Design review of a nanobody against a Micrococcaceae GNAT family N-acetyltransferase

The starting design was a 116-residue nanobody lying across a helix of the target, a GNAT family N-acetyltransferase, and reaching its neighbouring strands and loops. All structures and binding effects here were computed, not measured. Numbering is sequential along each chain and follows no antibody scheme.

Target sequence: MTTTLTLLDPAGPDREALTDPTPLFDLRVAERFRGRCLGVEILTALTRHVFETMPDVDRFEGQTREDNSPMLRTFQRAGWVKEAHYRRGWPVEGGEPVASVAYAMLRQDWENGTTTPVPWE

Starting design: QVQLQESGGGLVQAGGSLRLSCVASGRLTDDYLMVWFRQAPGKERKFVAAIFLEATDYAESVKGRFTISRDNAKNTVHLQMNSLKPEDTAVYYCHSFNIALRRHYWGKGTQVTVSS

In silico complex, binder last:
Amino acid sequence: MTTTLTLLDPAGPDREALTDPTPLFDLRVAERFRGRCLGVEILTALTRHVFETMPDVDRFEGQTREDNSPMLRTFQRAGWVKEAHYRRGWPVEGGEPVASVAYAMLRQDWENGTTTPVPWE
Amino acid sequence: QVQLQESGGGLVQAGGSLRLSCVASGRLTDDYLMVWFRQAPGKERKFVAAIFLEATDYAESVKGRFTISRDNAKNTVHLQMNSLKPEDTAVYYCHSFNIALRRHYWGKGTQVTVSS
Repeated sequence: MTTTLTLLDPAGPDREALTDPTPLFDLRVAERFRGRCLGVEILTALTRHVFETMPDVDRFEGQTREDNSPMLRTFQRAGWVKEAHYRRGWPVEGGEPVASVAYAMLRQDWENGTTTPVPWE
Repeated sequence: QVQLQESGGGLVQAGGSLRLSCVASGRLTDDYLMVWFRQAPGKERKFVAAIFLEATDYAESVKGRFTISRDNAKNTVHLQMNSLKPEDTAVYYCHSFNIALRRHYWGKGTQVTVSS
């Protein structure tokens, strides 16, 4: 049984009430500025904190919009591996849903500096 | 429960500086990712800067001009904004995410207006 911590809040605006599953923060970045919510240094620090302080967490997942290229590059540069593409999985207020993509870091890969590939077949 | 209060906004001439503060009502532990966002009228809320522990990150449009910092003793996060431009005009929001509790907190924002 794998315990996953997901770095994503698929709901739009902040909500004060929470329950299970726990929502994650969603840092959307405008395409024309090509900024990103998390850089490699922040993601690396978060990953270290999660794995060092939450021993039951085997994998740390992040999700973002397919068109958030800066965040996709951040996942890749941090050694995270793409695990999912959810068609129309990201709600957009006042617009059509876009695809959501998921990347994850496995505890074993983090500890060993390895990259376990996804068997896409 | 954590409440966030921003301060330090105001009207400033282009090229000027402002220092924003975000004070938390509860203790900010090592589990908090602290983020500044901004929202110009009629626009979506956009990322400005983030800090987690000692790691920082910035939107490309503010790199080299803005500096995020954290004073844990005072439960405060700062955003030093230098070389301000009219396009920096926005309401600036402090946001925190506690990764252990998986909870988000927002401040009510502070207005920054940069005149030409």

In the binder's CDR2, F52 lay against target helix residues I42, A45, L46 and H49, A55 met target E41 and I42, and D57 formed a salt bridge with target R36. D31, in CDR1, hydrogen-bonded to target H49. CDR3 covered a largely hydrophobic surface, with F97 on target L7, L24 and F25, and I99 on target L5, V50 and F60. Each candidate was made by editing the running best.

Introducing A55L and R102H gave a large decline in predicted binding. L55 kept alanine's partners, but in CDR3 the shorter H102 lost target L5 and T22, holding only L24. The binder moved, and its I99 left target L5 and F60. Neither edit was kept.

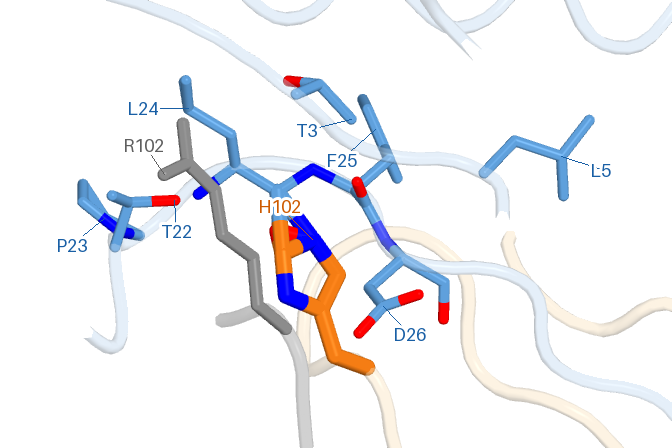
R102H near target L5, T22 and L24, with the old side chain gray, the new one orange and target residues blue. Dashes in these pictures mark polar contacts in a single prediction; the discussion ignores those that don't recur across predictions.

Carrying A55L and Y105D, the binder was predicted to be weaker than the running best. CDR3 position 105 had no stable partner either way. L55 held target I42 but lost E41, and binder I99 again left target L5 and F60. Leucine may be too bulky beside the helix, though it was never tested alone.

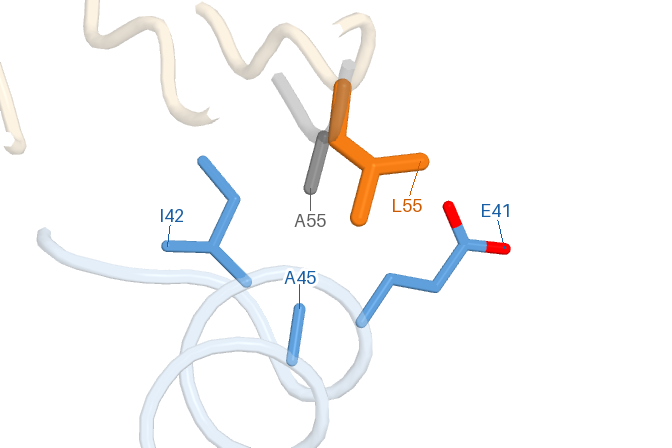
A55L beside target E41, I42 and A45.

D30E and A100T yielded a binder modelled to grip just as firmly as the running best. Before and after, CDR1 position 30 only grazed target H49 and CDR3 position 100 only grazed target M54. Modest changes at the rim seemed tolerated, but were not carried forward.

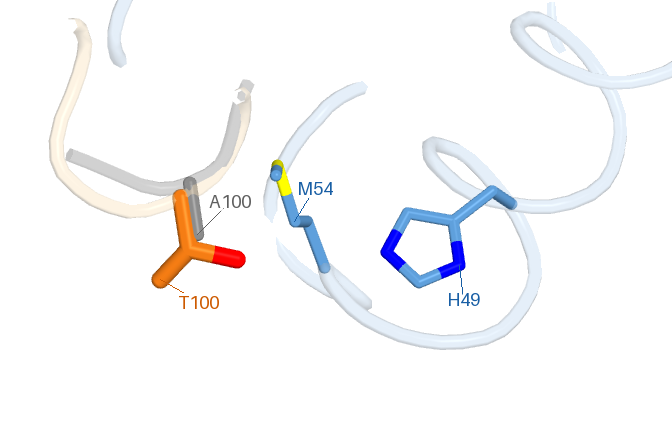
A100T near target H49 and M54, with the old binder laid onto the new pose.

Introducing V35L and I51F brought no real shift in predicted binding. In CDR1, L35 lost valine's faint contact with target F25, while in CDR2, F51 merely brushed target I42, as isoleucine had. The extra bulk found no new target surface.

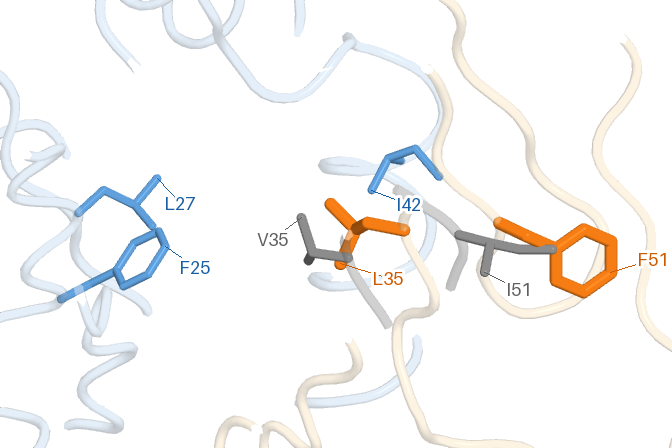
V35L and I51F with target F25, L27 and I42.

With L33I and L101V, the binder was expected to be little different from the running best. In CDR1, I33 settled against target L46, whereas leucine had skimmed L38 and I42. CDR3 position 101 stayed uninvolved. Losses elsewhere, including binder F97 leaving target F25, may have offset the new contact.

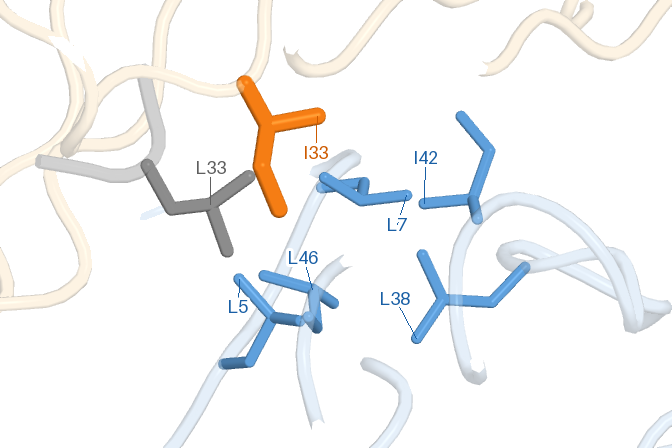
L33I among target L38, I42 and L46.

F52T and D57W produced a binder predicted to hold far less firmly, and it could not be placed reliably. The edits removed both the ring covering the target helix and the carboxylate paired with target R36. Either loss could have been responsible.

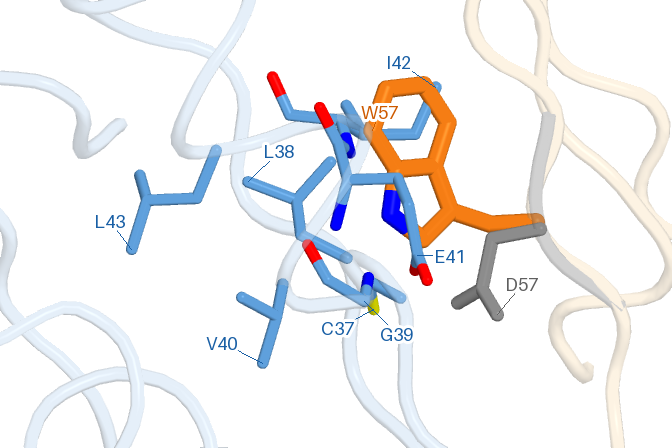
D57W near target L38, G39 and I42, with the variant laid onto the earlier design's pose.

Making F97D and A100L left predicted binding about level. D97 exchanged the hydrophobic contacts of phenylalanine for a salt bridge with target R32, and L100 rested on target M54, which alanine had hardly reached. These gains may have balanced the loss of the ring. The starting design remained the running best.

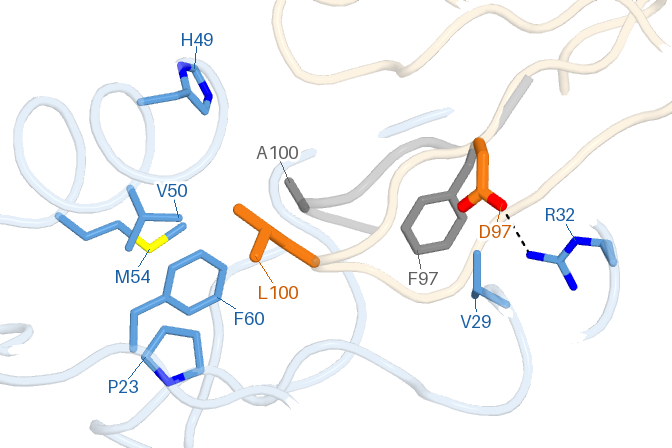
F97D and A100L with target R32 and M54, the old binder laid onto the new pose.

Carrying F52V and R103A, the binder came out weaker in prediction. V52 still reached target I42 and L46 but lost A45 and H49, although binder L53 moved against H49. Since CDR3 position 103 had no lasting contact in either form, reduced coverage of the helix was the likelier cause.

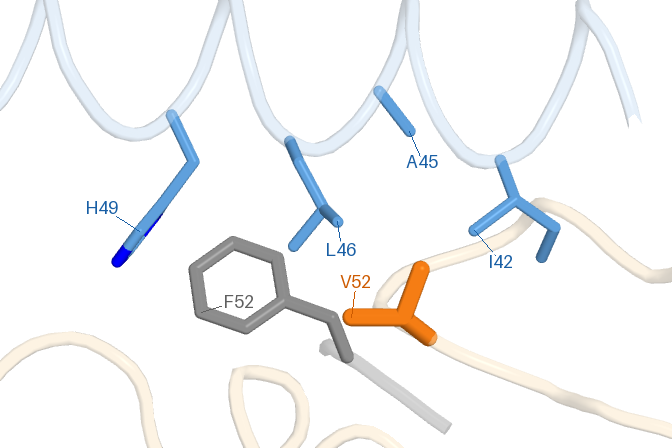
F52V against target I42, A45, L46 and H49.

V35P and F52P gave a binder with a much poorer predicted grip and no dependable placement. Binder V35 had only skimmed target F25, but F52 had spanned the helix face. Proline could hardly cover that surface, and its constrained backbone may have distorted either site.

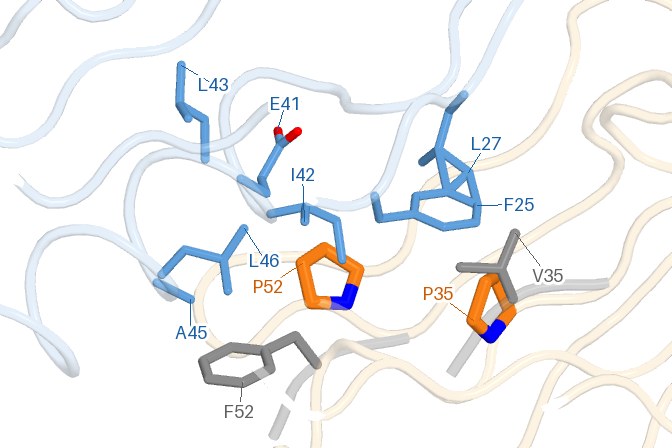
F52P and V35P near target F25, I42 and L46, with the variant laid onto the earlier design's pose.

Introducing D31H and F97W led to a decline in predicted binding. H31 kept the hydrogen bond to target H49 and also leaned against it. W97 retained target F25 but lost L7 and L24, while binder I99 came away from target L5, V50 and F60. The larger ring may have displaced CDR3.

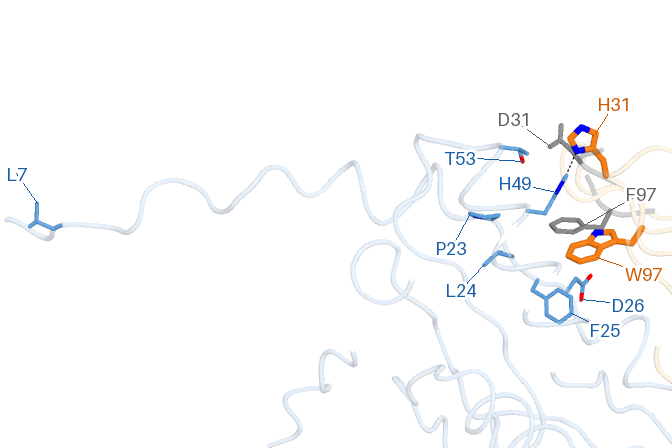
F97W and D31H with target L7, L24, F25 and H49.

With F97Y and R102Q, the binder was predicted to be stronger than the running best. Y97 only brushed target T6 and L24, and Q102 lay against target P23 in place of L5, T22 and L24. The binder repositioned, and its framework E44 gained a salt bridge with target R34. The thinner local contacts did not explain the gain. Both edits were carried forward.

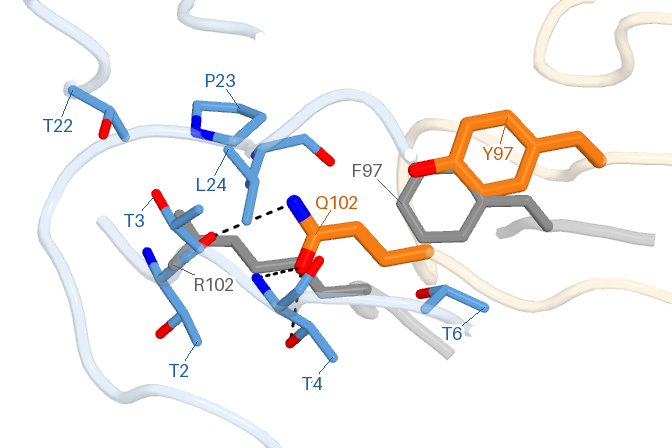
R102Q and F97Y near target T6, T22, P23 and L24.

A100R alone yielded a binder modelled to grip more firmly than the running best. Where alanine had grazed target M54, arginine lay against it and hydrogen-bonded to both the side chain and backbone of target T53. Its long aliphatic stem and polar tip apparently suited this end of the helix. Binder D30 also gained a backbone hydrogen bond to target H49. This became the running best, now modelled with binder Y97 on target L7 and binder Q102 on target L5.

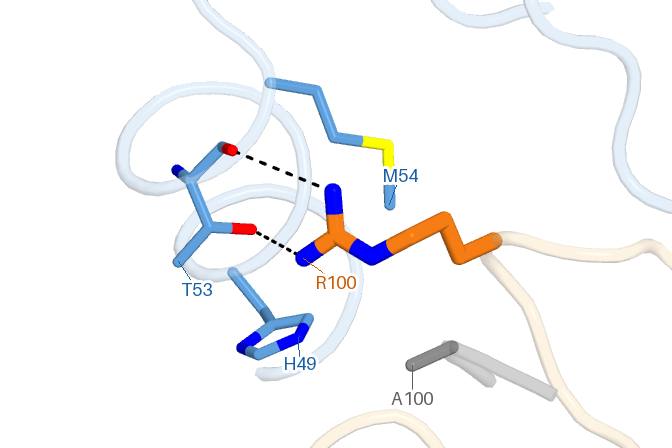
A100R beside target H49, T53 and M54.

Adding Y58W and I99E brought a steep fall in predicted binding. In CDR2, the previously uninvolved position 58 gained a backbone hydrogen bond to target R36. E99 kept target L5 and F60 and added L7, but burying a carboxylate among these hydrophobic residues was probably costly. Binder D30 and D31 also lost their hydrogen bonds to target H49.

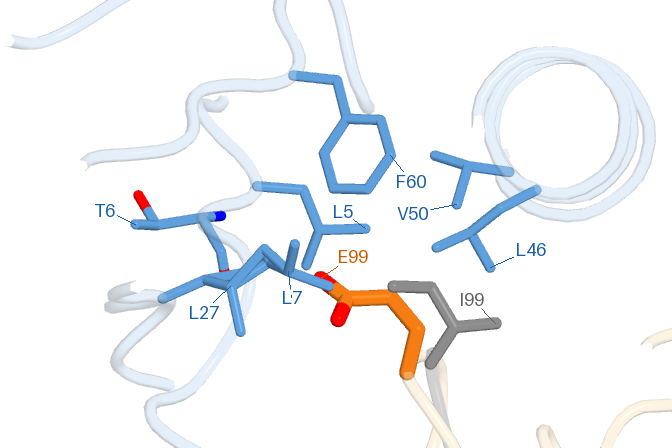
I99E among target L5, L7 and F60.

Carrying the reversion Y97F, the binder was expected to be much like the running best. Tyrosine had touched target L7 and hydrogen-bonded to the backbone of L8, whereas phenylalanine only skimmed target L24. The hydroxyl thus seemed dispensable here, suggesting that the earlier paired gain owed more to R102Q. Y97 stayed.

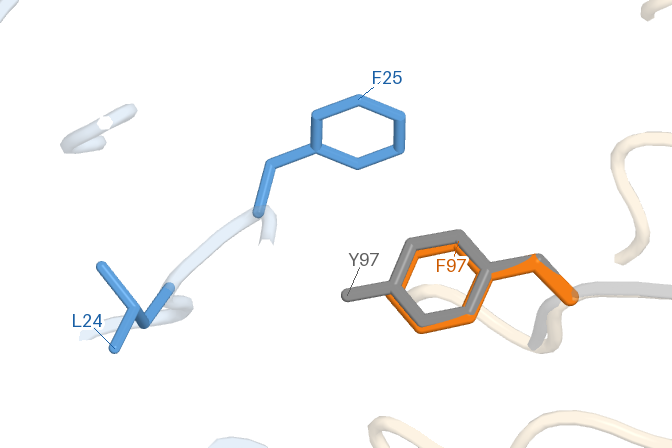
Y97F near target L24 and F25, with the old binder laid onto the new pose.

L53H and I99A made a binder predicted to hold less firmly. In CDR2, H53 met target H49 more fully than leucine had. A99, however, lost target L5 and F60 and only faintly touched F25, L46 and M54. A methyl group was probably too small for that hydrophobic patch.

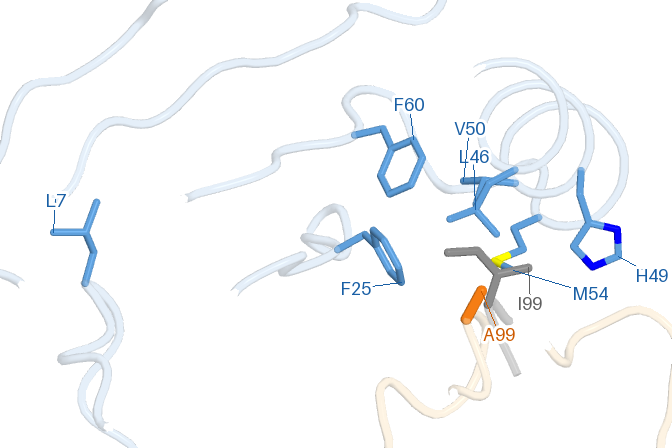
I99A with target F25, L46, M54 and F60.

Introducing D31N and L101T lowered predicted binding. N31 preserved the hydrogen bond to target H49, and position 101 still had no stable partner, so local contacts explained little. Elsewhere, binder I99 slid from target L5 and F60 to L46 and M54, and binder R100 lost its hydrogen bond to the target T53 side chain.

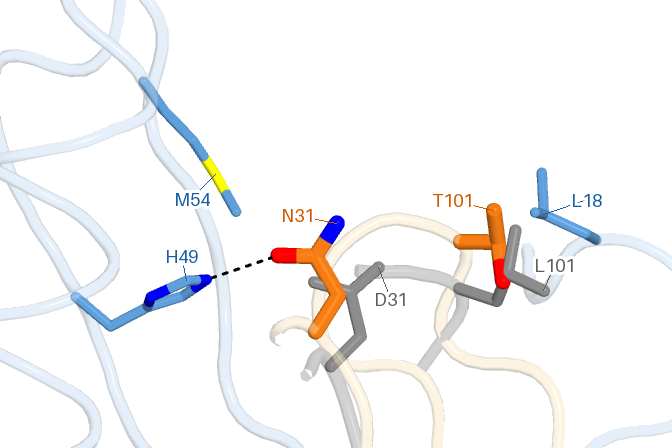
D31N and L101T with target L18, H49 and M54.

With H104D, the binder was computed to be on a par with the running best. This CDR3 histidine had rested on target P10 and P13, and aspartate instead formed a salt bridge with target R32 as the binder moved. The exchange appeared roughly even and was not kept.

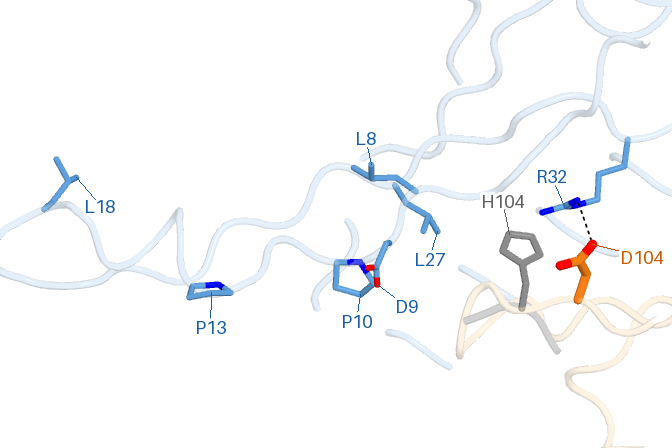
H104D near target P10, P13 and R32.

Y58E and H104L yielded a binder expected to grip about as firmly as the running best. Position 58 found no regular partner with either residue, and L104 traded the target prolines for target L8. The flexible surroundings of position 104 seemed to accept quite different side chains.

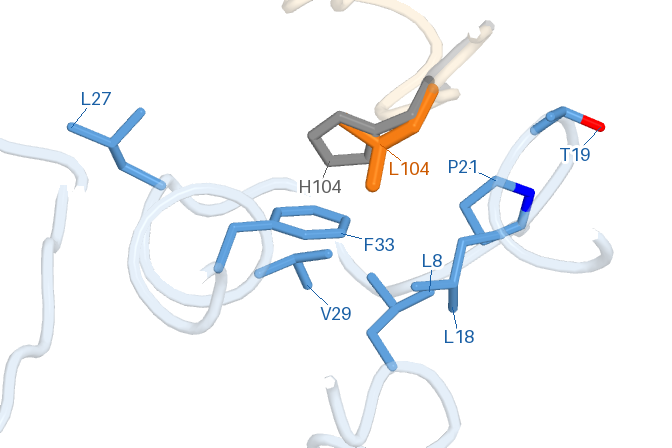
H104L near target L8, L18 and F33.

Introducing D31Q and Q102R gave a decline in predicted binding. Q31 lost the hydrogen bond to target H49. R102 left target L5 to lie along P23, L24 and F25 and bond to the backbone of T22, while binder I99 lost target L5 and F60. The result fitted a preference for glutamine at 102, but the edits could not be separated.

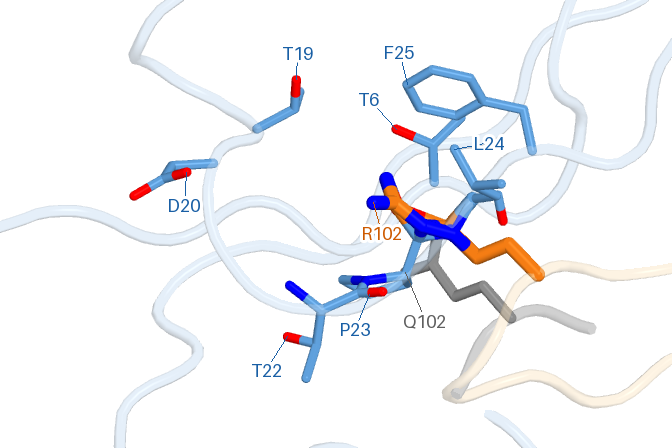
Q102R along target T22, P23, L24 and F25.

The best design overall carried F97Y, A100R and R102Q. It was predicted to bind better than the start, with moderate confidence in its modelled interface.

Final design: QVQLQESGGGLVQAGGSLRLSCVASGRLTDDYLMVWFRQAPGKERKFVAAIFLEATDYAESVKGRFTISRDNAKNTVHLQMNSLKPEDTAVYYCHSYNIRLQRHYWGKGTQVTVSS

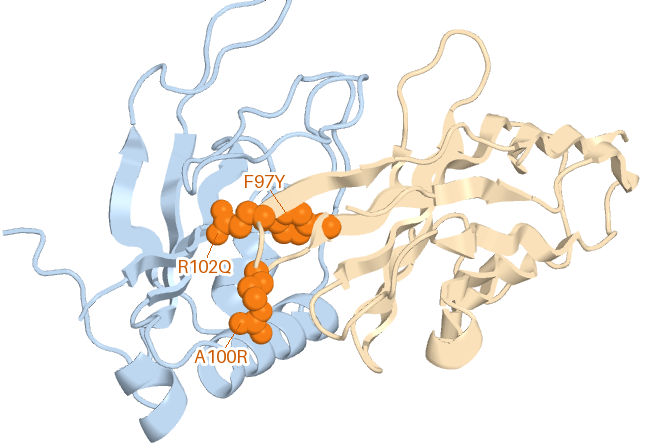
The final complex, with the target pale blue, the binder pale orange and side chains that differ from the start as orange spheres.

For this target, the predictions favor a large hydrophobic ring at binder position 52, covering target I42, A45, L46 and H49, and a sizeable nonpolar side chain at 99, against target L5 and F60. Arginine at binder position 100, reaching target T53 and M54, was the only gain traced to a single edit. The predictions also lean towards glutamine at 102, aspartate at 31 beside target H49, alanine at 55 against the helix, and aspartate at 57 by the backbone of target G39. Binder position 97 accepted tyrosine or phenylalanine, and 104 tolerated histidine, aspartate or leucine.

They argue against shrinking F52, shrinking or charging I99, replacing D31, or putting leucine at 55, tryptophan at 57 or 97, or proline at 35, although all this rests on paired edits. Extra contacts alone did not ensure better predicted binding, particularly when they put a charge on the target's hydrophobic surface.